# Reading substitutions in a minibinder against CheY

Target, the Sphingomonas chemotaxis protein CheY: MAKRVLVVEDNELNLKLFCDLLRAHGMTAEPVRDGREAVARARAFGPDLIVMDIQMPHVTGYELILELMVDEQLRDIPVMAVTAYAGRDDEERIRAAGARSYVSKPISLARFMDAVNALL

Starting binder, 90 residues: PVSEIEKDLYYLMEVLEQKVDEEEKEIVKKLFRKALKELKELEEKGNGDPEEIVYVVEMLAQEFAEQVDSEDVIEIVLHFYKNVVKRENQ

The two are predicted to dock like this:
């Protein structure tokens, strides 16, 4: 069965590009542009992987990852964090919140797909 | 590094091939093969400084804008080019 990926990203071009790339590789990709919808959309979609932008308007990806990790139905879904901040402290904070991997922006398509494939 | 950009171009080509008709698929393949050949030559010479990599991707983007009519496809290629410029300047 095709793997299901939820992509939470507020930049329209990144969101389209990531989803198009995932679909080109046989996955079902569900776009979420508004981070405030991410947890509800994750419940409805039932993803195998969540790609989570950390820096978004209104809500941070840190808060969303923490919310996912306490959710009995969602906590086992791997989260790949994507962020503009590349410092060691930022990576440690993201992993401590519960993310399984971390990819910095500006993102390489190769690094994106490597990280996705490693988690599926 | 040049090997990462080569992989990026293969992925981008896969995306764009799904967005164009059969006639434009051949244009997409031709333009990407040319860019990949230039990157391979840089790698074989031990070159691949940021300015050389950016130039190859810039020429790819210019040729796309001249030969492909789809504004959506051109926008994606320009977005990719801007990201390469940002990465190579870090």
């Amino acid at each position: 069965m095709a793997k299901r990926v939820l992509v939470v990203e507020d930049n329209e071009l990144n969101l389209k590009l990531f989803c198009d790339l995932l679909r080109a590789h046989g996955m079902t990709a569900e776009p979420v542009r508004d981070g405030r919808e991410a947890v509800a959309r994750a419940r409805a979609f039932g993803p195998d992987l969540i790609v989570m932008d950390i820096q978004m308007p209104h809500v941070t990806g840190y808060e969303l990852i923490l919310e996912l990790m306490v959710d009995e139905q969602l906590r086992d879904i791997p989260v790949m964090a994507v962020t503009a901040y590349a410092g060691r402290d930022d990576e440690e904070r993201i992993r401590a919140a519960g993310a399984r991997s971390y990819v910095s922006k500006p993102i390489s398509l190769a690094r994106f797909m490597d990280a996705v494939n490693a988690l599926l | 590094p040049v090997s990462e950009i080569e992989k990026d171009l293969y992925y981008l080509m896969e995306v764009l091939e799904q967005k164009v008709d059969e006639e434009e698929k051949e244009i997409v393949k031709k333009l990407f093969r040319k860019a990949l050949k230039e990157l391979k030559e840089l790698e074989e010479k031990g070159n691949g400084d940021p300015e050389e990599i950016v130039y190859v991707v810039e020429m790819l983007a210019q040729e796309f804008a001249e030969q492909v009519d789809s504004e959506d496809v051109i926008e994606i290629v320009l977005h990719f080019y801007k990201n390469v410029v940002k990465r190579e300047n870090q």

The site on CheY spans a helical stretch from Leu13 to His25, a loop from Lys105 to Ser108, and the helix beginning at Leu109. The binder faces it with helices 1 and 4. All structures and changes in binding described here are computed, and none has been checked by measurement.

Every substitution is made in the binder. Each design is built on and compared with the working design, the best so far.

## Design 1: leucine in place of Tyr11, glutamate in place of Ile76

Problem: How do these substitutions in helices 1 and 4 affect the starting design?

Solution: The design scores far below it, with no reliable binding pose. Tyr11 had rested against CheY's Leu21, His25, Leu109, Ala110 and Met113, a patch leucine may be too small to cover. Glutamate puts charge where Ile76 grazed the target's nonpolar Leu17. Either could be responsible.

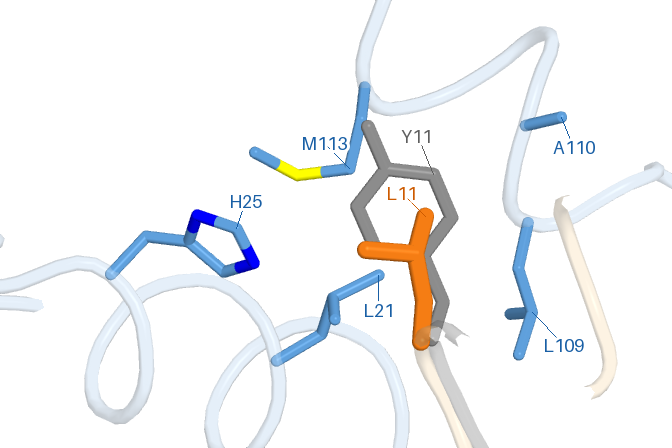
Leucine (orange) in place of Tyr11 (gray), laid onto the earlier pose, with target residues including Leu21 and Met113 in blue. Each close-up shows one of several predicted models, with close polar atoms joined by dashes; the text follows the consensus of the predictions, so the two can differ.

## Design 2: aspartate in place of Glu4, leucine in place of Glu14, histidine in place of Ile76

Problem: What follows from two substitutions in helix 1 and one in helix 4?

Solution: The modelled interface improves, and this becomes the working design. Asp4 keeps the salt bridge to CheY's Arg111 but loses glutamate's packing there and on Ser108. Leu14 gives up a hydrogen bond to the target's His25. His76 lies against CheY's Lys16 and Leu17 and hydrogen-bonds to Asp20, while binder Glu75 gains a salt bridge to Lys16. Histidine's polar ring plausibly suits this mixed surface, though its contribution is not isolated.

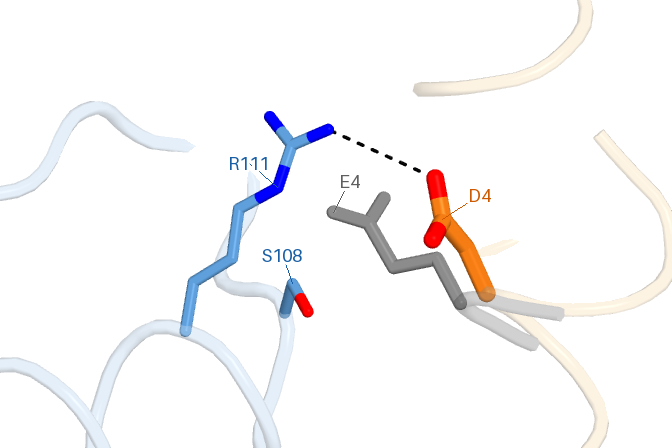
Aspartate in place of Glu4, with target Ser108 and Arg111.

## Design 3: leucine in place of Ile5, asparagine in place of Asp8, methionine in place of Arg87

Problem: What happens when helices 1 and 4 each give up a charge?

Solution: The predicted effect is strongly negative, and no convincing complex forms. Ile5 had no steady contact, and Arg87 lay on CheY's Pro106 and Ser108. Asp8 hydrogen-bonded to the target's Ser108 and the backbone of Leu109 and Ala110. A carboxylate suits the exposed amides at a helix's start, so neutral asparagine is one suspect.

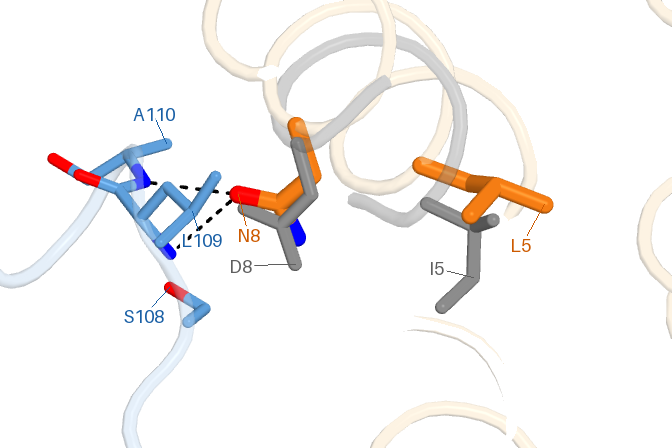
Asparagine in place of Asp8 and leucine in place of Ile5, with target Ser108, Leu109 and Ala110.

## Design 4: isoleucine in place of Tyr11, proline in place of Val15, arginine in place of Lys86

Problem: How does the binder fare with helix 1 changed twice and helix 4 once?

Solution: By the model it is much less likely to bind, and its placement is uncertain. Besides losing the Tyr11 ring, it gains a helix-disrupting proline where Val15 met CheY's Asp20 and Leu21. Arginine seems milder, preserving the charge of Lys86, which touched the target's Pro106.

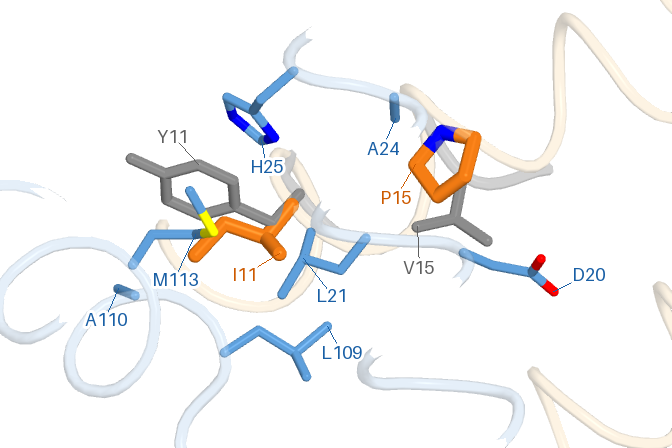
Isoleucine in place of Tyr11 and proline in place of Val15, laid onto the earlier pose near target Asp20, Leu21 and Leu109.

## Design 5: glutamine in place of Glu75, histidine in place of Arg87

Problem: What does this pair in helix 4 do?

Solution: The design is far inferior by the score and has no dependable pose. Glutamine cannot reproduce Glu75's salt bridge to CheY's Lys16, and histidine may lack the reach that laid Arg87 along the target's Pro106 and Ser108.

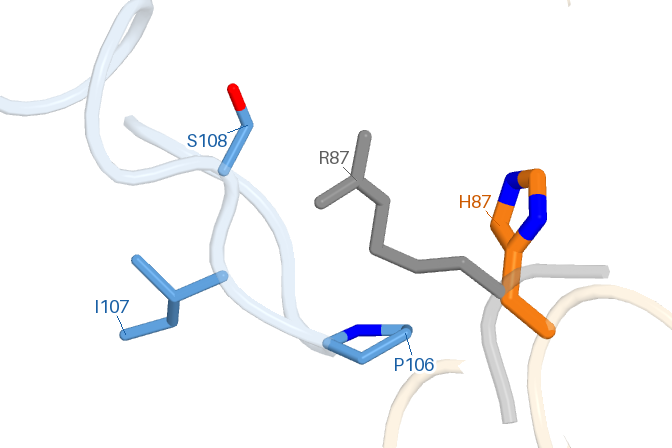
Histidine in place of Arg87, with target Pro106, Ile107 and Ser108.

## Design 6: arginine in place of Tyr11, phenylalanine in place of His76, glycine in place of Asn83

Problem: Where does this combination across both helices score?

Solution: Far below the working design, without a trustworthy pose. Arginine brings charge to Tyr11's largely nonpolar patch, and phenylalanine cannot make His76's hydrogen bond to CheY's Asp20. Glycine removes the side chain that met the target's Pro106 and may loosen helix 4. These effects cannot be separated.

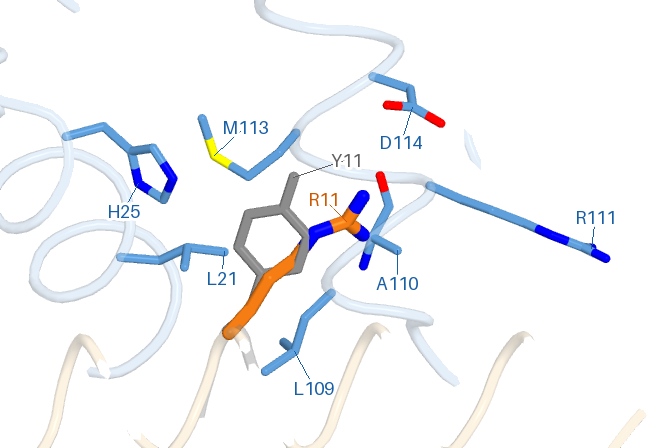
Arginine in place of Tyr11, laid onto the earlier pose near target Leu21, Leu109 and Met113.

## Design 7: asparagine in place of His76, leucine in place of Lys86, proline in place of Arg87

Problem: How does the interface respond to three substitutions in helix 4?

Solution: The modelled interface deteriorates sharply, leaving no credible pose. Asparagine offers less surface than His76 to CheY's Lys16 and Leu17. Lys86 and Arg87 both touched the target's Pro106, and proline could distort that end of the binder's helix.

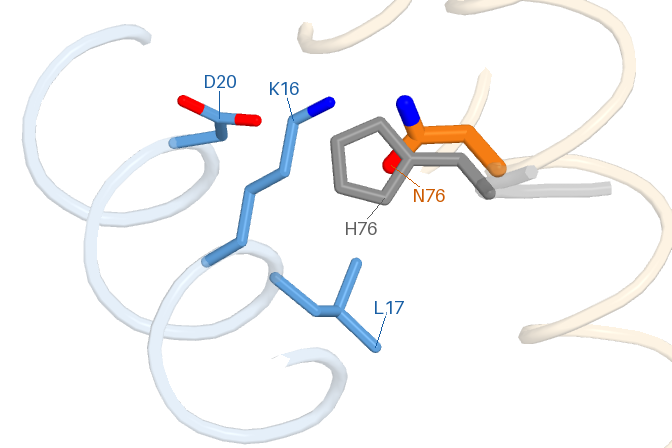
Asparagine in place of His76, with target Lys16, Leu17 and Asp20.

## Design 8: leucine in place of His79, methionine in place of Arg87

Problem: What comes of two nonpolar side chains in helix 4?

Solution: The design scores above the working design and replaces it. Leu79 forgoes histidine's hydrogen bond to CheY's Asn14 but touches Leu17 as well as Leu13. Met87 keeps the contacts with the target's Pro106 and Ser108 and adds Ile107, while binder Leu12 now meets CheY's Leu109. Better hydrophobic packing probably underlies the pair's gain, which also suggests methionine was not the trouble in design 3.

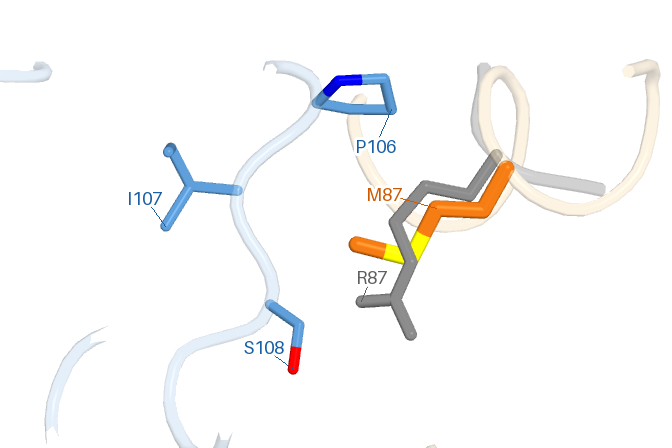
Methionine in place of Arg87, with target Pro106, Ile107 and Ser108.

## Design 9: arginine in place of Lys7, leucine in place of Tyr11, threonine in place of Asp72

Problem: How do two substitutions in helix 1 and one in helix 4 compare?

Solution: Binding is much less likely by the model. Arg7 gains a salt bridge to CheY's Asp114, but Thr72 loses one to Lys16. Leu11 still touches the target's Leu109 and Ala110, yet no longer reaches Leu21, His25 or Met113, suggesting that this position needs tyrosine's span.

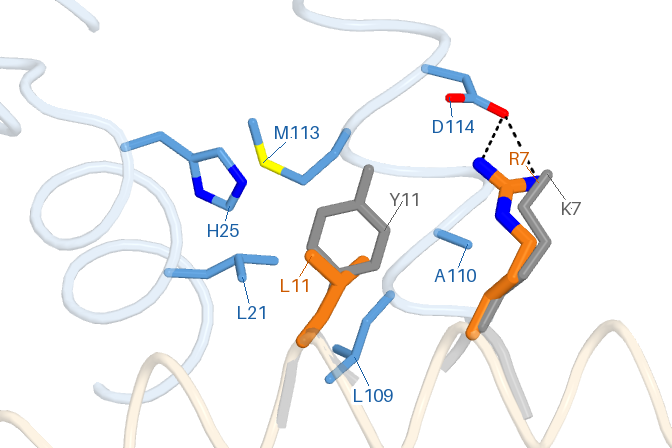
Leucine in place of Tyr11 and arginine in place of Lys7, with target Leu21, His25, Met113 and Asp114.

## Design 10: isoleucine in place of Val2, arginine in place of Gln18

Problem: What is the effect of two larger residues in helix 1?

Solution: It is predicted to be strongly negative. Position 2 has no steady contact either way, and Arg18 touches CheY's Ala24 as glutamine did. Elsewhere, binder Glu75 loses its salt bridge to the target's Lys16, and binder Asp72 sits near the like-charged Asp20. The substituted residues' own contacts do not explain the drop.

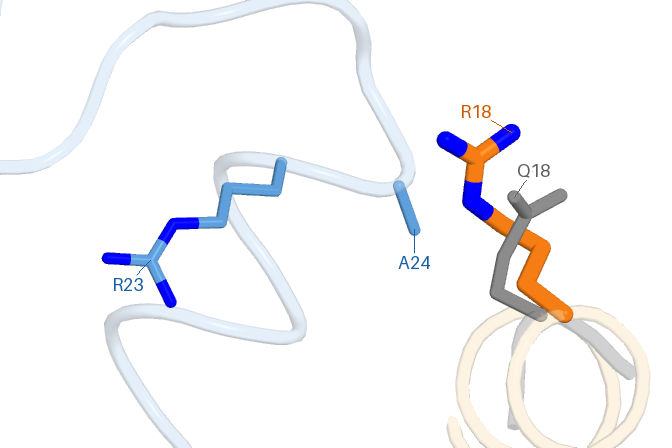
Arginine in place of Gln18, with target Arg23 and Ala24.

## Design 11: isoleucine in place of Asp4, arginine in place of Gln18

Problem: How does Arg18 fare with a different partner in helix 1?

Solution: The design scores far below the working design. Ile4 only brushes CheY's Ser108 and Arg111, forfeiting the salt bridge, while Arg18 stays on Ala24. Binder Glu75 again loses its bridge to the target's Lys16. Weaker charge pairing is a plausible cause.

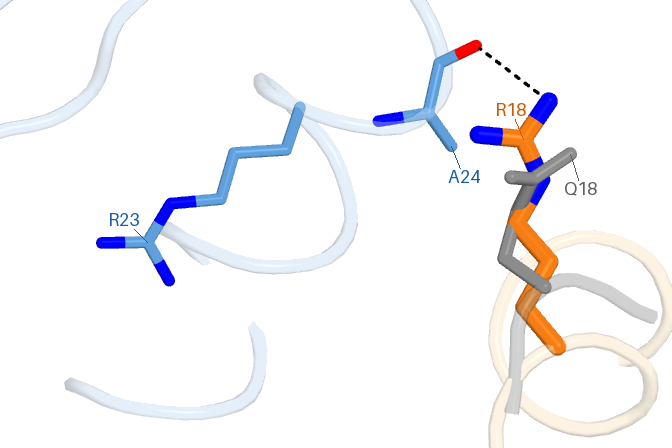
Arginine in place of Gln18, beside target Arg23 and Ala24.

## Design 12: arginine in place of Lys7, arginine in place of Gln18, glutamate in place of Gln67

Problem: What happens when helices 1 and 3 change together?

Solution: The score is essentially unchanged, and the working design stays. Arg7 bridges to CheY's Asp114, Arg18 keeps the contact with Ala24, and position 67 has no steady contact. An extra salt bridge need not bring a net gain, and neither arginine seems harmful in every setting.

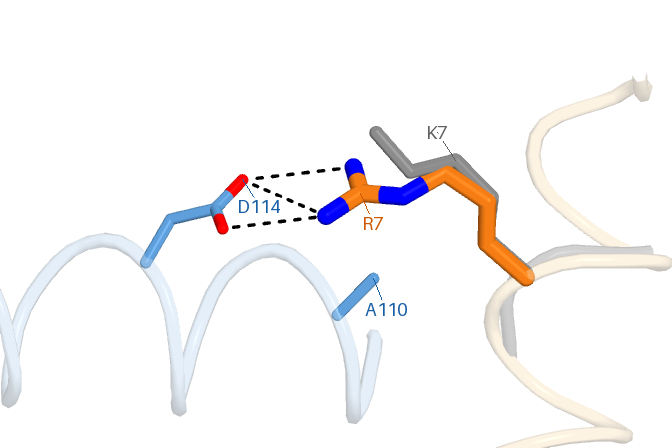
Arginine in place of Lys7, with target Ala110 and Asp114.

## Design 13: lysine in place of Glu63, threonine in place of Asp72, tyrosine in place of His76

Problem: How do these substitutions in helices 3 and 4 score?

Solution: About level with the working design, which is kept. Tyr76 retains a hydrogen bond to CheY's Asp20 and adds contact with Leu13 and bonds to the backbone of Lys16 and Leu17. However, Thr72 loses its salt bridge and Leu79 leaves the target's Leu17, so gains and losses may cancel. Position 63 makes no steady contact. With Thr72 and Arg7 each tolerated elsewhere, Leu11 looks the likeliest culprit in design 9.

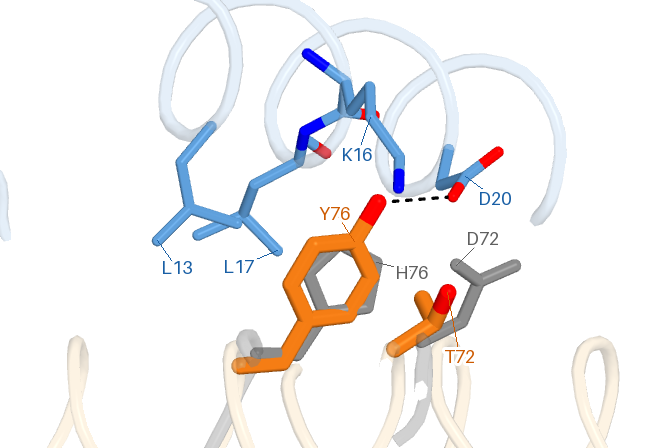
Tyrosine in place of His76 and threonine in place of Asp72, with target Leu13, Lys16, Leu17 and Asp20.

## Design 14: methionine in place of Leu14, lysine in place of Val15

Problem: What follows from changing these neighbors in helix 1?

Solution: The design is far inferior by the score, with no secure pose. Leu14 only skimmed CheY's Ala24 and His25, whereas Val15 sat against Asp20 and Leu21. A long, charged lysine may not fit there, despite the nearby acid.

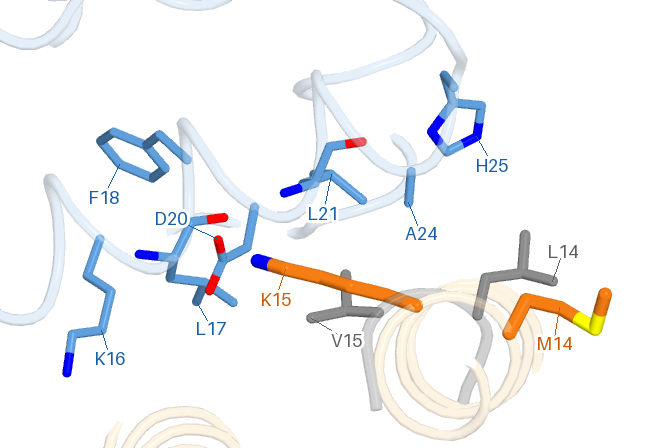
Lysine in place of Val15 and methionine in place of Leu14, laid onto the earlier pose near target Asp20, Leu21 and His25.

## Design 15: alanine in place of Tyr11, valine in place of Leu12

Problem: How does the interface respond to two smaller residues in helix 1?

Solution: It deteriorates greatly in the model, and no reliable pose emerges. Both original residues touched CheY's Leu109. Alanine probably leaves Tyr11's patch uncovered, and valine shortens the neighboring side chain too.

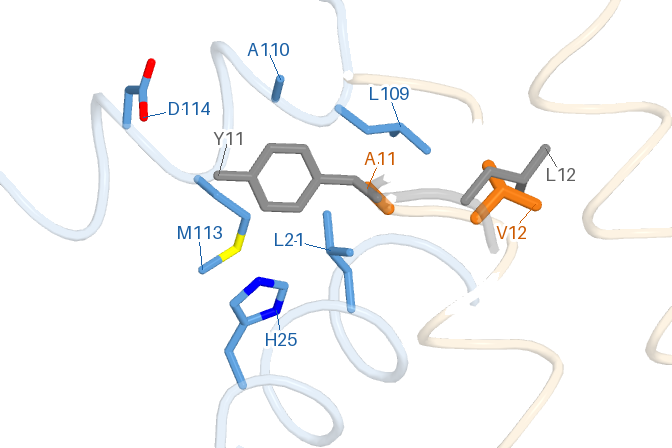
Alanine in place of Tyr11 and valine in place of Leu12, with target Leu21, Leu109 and Met113.

## Design 16: arginine in place of Asp4, aspartate in place of Gln90

Problem: What do new charges near the binder's two ends do?

Solution: The predicted effect is large and negative. Arg4 touches CheY's Ser108 but faces Arg111 with a like charge, likely turning attraction into repulsion. Asp90 loses glutamine's faint contact with the target's Lys105 and Pro106. Together with design 11, this argues for an acid at position 4.

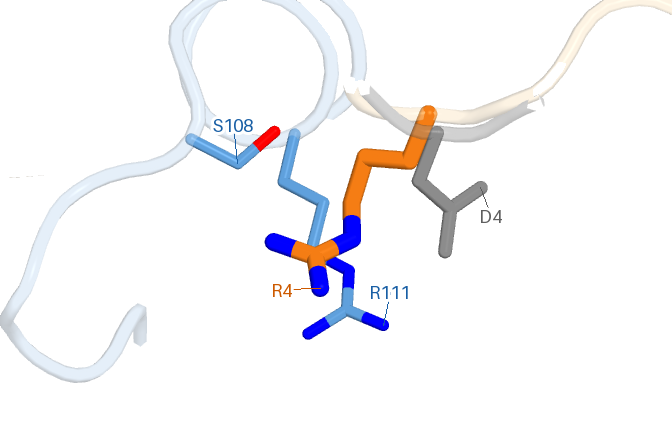
Arginine in place of Asp4, with target Ser108 and Arg111.

## Design 17: tyrosine in place of Lys19, valine in place of Leu79, valine in place of Asn83

Problem: How does a ring in helix 1 fare with two valines in helix 4?

Solution: The design scores below the working design. Tyr19 turns a salt bridge with CheY's Asp20 into a hydrogen bond. Val79 still meets the target's Leu13 and Leu17, but Val83 leaves Pro106 and only grazes Ile107, which binder Met87 no longer touches. These losses apparently outweigh a new bridge from binder Lys7 to CheY's Asp114.

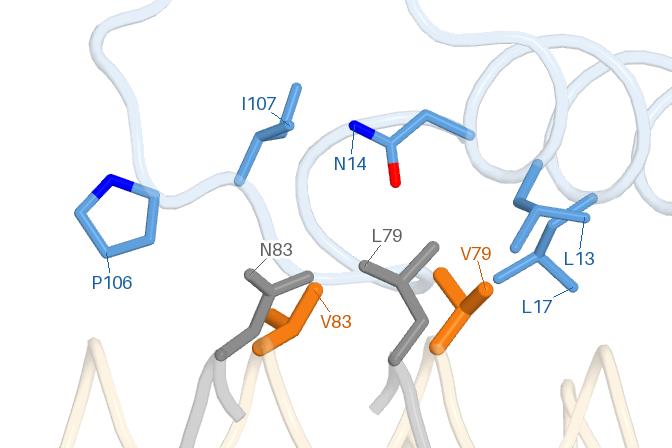
Valines in place of Leu79 and Asn83, with target Leu13, Leu17, Pro106 and Ile107.

## Design 18: glutamine in place of Leu12, methionine in place of Gln18, arginine in place of Gln90

Problem: What results from changing helix 1 and the terminal residue?

Solution: The model finds binding much less likely and cannot place the binder with confidence. Polar glutamine may suit CheY's Leu109 poorly, and Arg90 could be repelled by the target's Lys105. The effect of Met18, where glutamine met CheY's Ala24, is unclear.

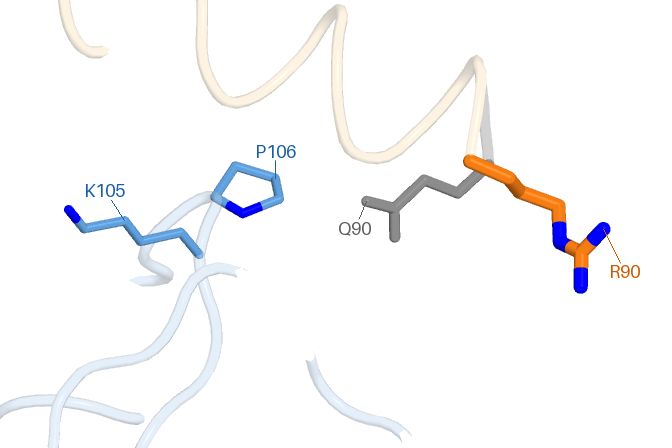
Arginine in place of Gln90, laid onto the earlier pose near target Lys105 and Pro106.

## Design 19: tryptophan in place of Leu14, tryptophan in place of His76

Problem: Where does a tryptophan in each contacting helix leave the score?

Solution: Far below the working design, with no dependable pose. Tyrosine was tolerated at position 76, but the bulkier tryptophan may crowd CheY's Lys16 and Leu17 or miss the hydrogen bond to Asp20. Trp14, replacing a light contact with the target's Ala24 and His25, could also be responsible.

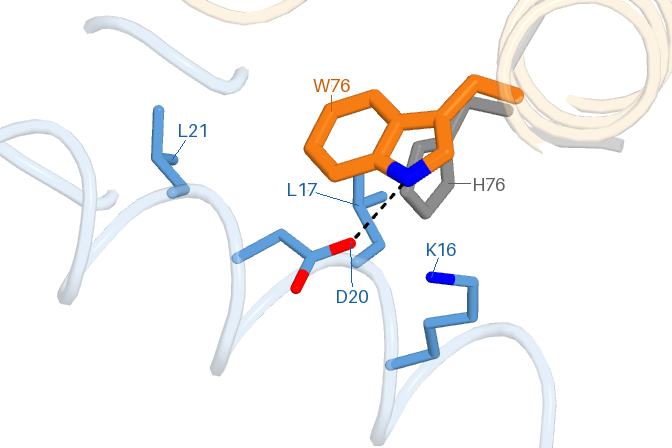
Tryptophan in place of His76, with target Lys16, Leu17, Asp20 and Leu21.

## The overall best design

Design 8 is the best, scoring far above the start with a confidently predicted interface. It carries forward Asp4, Leu14, His76, Leu79 and Met87.

Final sequence: PVSDIEKDLYYLMLVLEQKVDEEEKEIVKKLFRKALKELKELEEKGNGDPEEIVYVVEMLAQEFAEQVDSEDVIEHVLLFYKNVVKMENQ

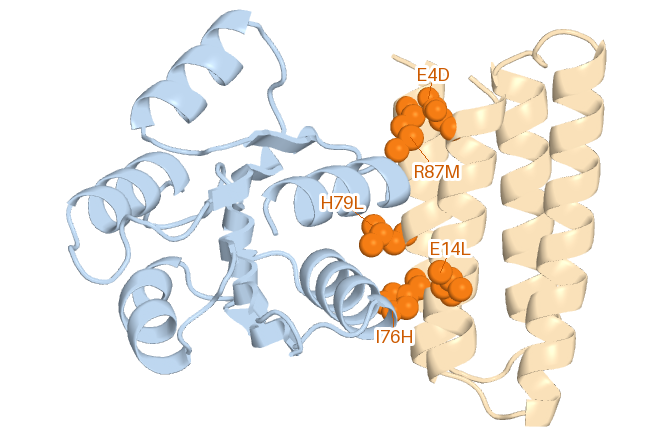
The final complex, with the target pale blue, the binder pale orange and side chains that differ from the start as orange spheres.

## What CheY wants from a binder

In helix 1, the predictions favor tyrosine at position 11, spanning CheY's Leu21, His25, Leu109, Ala110 and Met113, with nonpolar Leu12 and compact Val15 nearby. They favor an acid at position 4 for the target's Arg111, aspartate at 8 for Ser108 and the adjoining backbone, and lysine at 19 for Asp20.

In helix 4, they favor acids at 72 and 75 near CheY's Lys16, and a hydrogen-bonding ring at 76, histidine or tyrosine, facing Asp20. Leucine at 79 covers the target's Leu13 and Leu17, while methionine at 87, supported by Asn83 and Lys86, covers the loop around Pro106.

They disfavor smaller or charged residues at 11, loss of the acid at 4, proline in the contacting helices, and paired tryptophans at 14 and 76. Every design combines substitutions, so each preference for a single position remains an inference.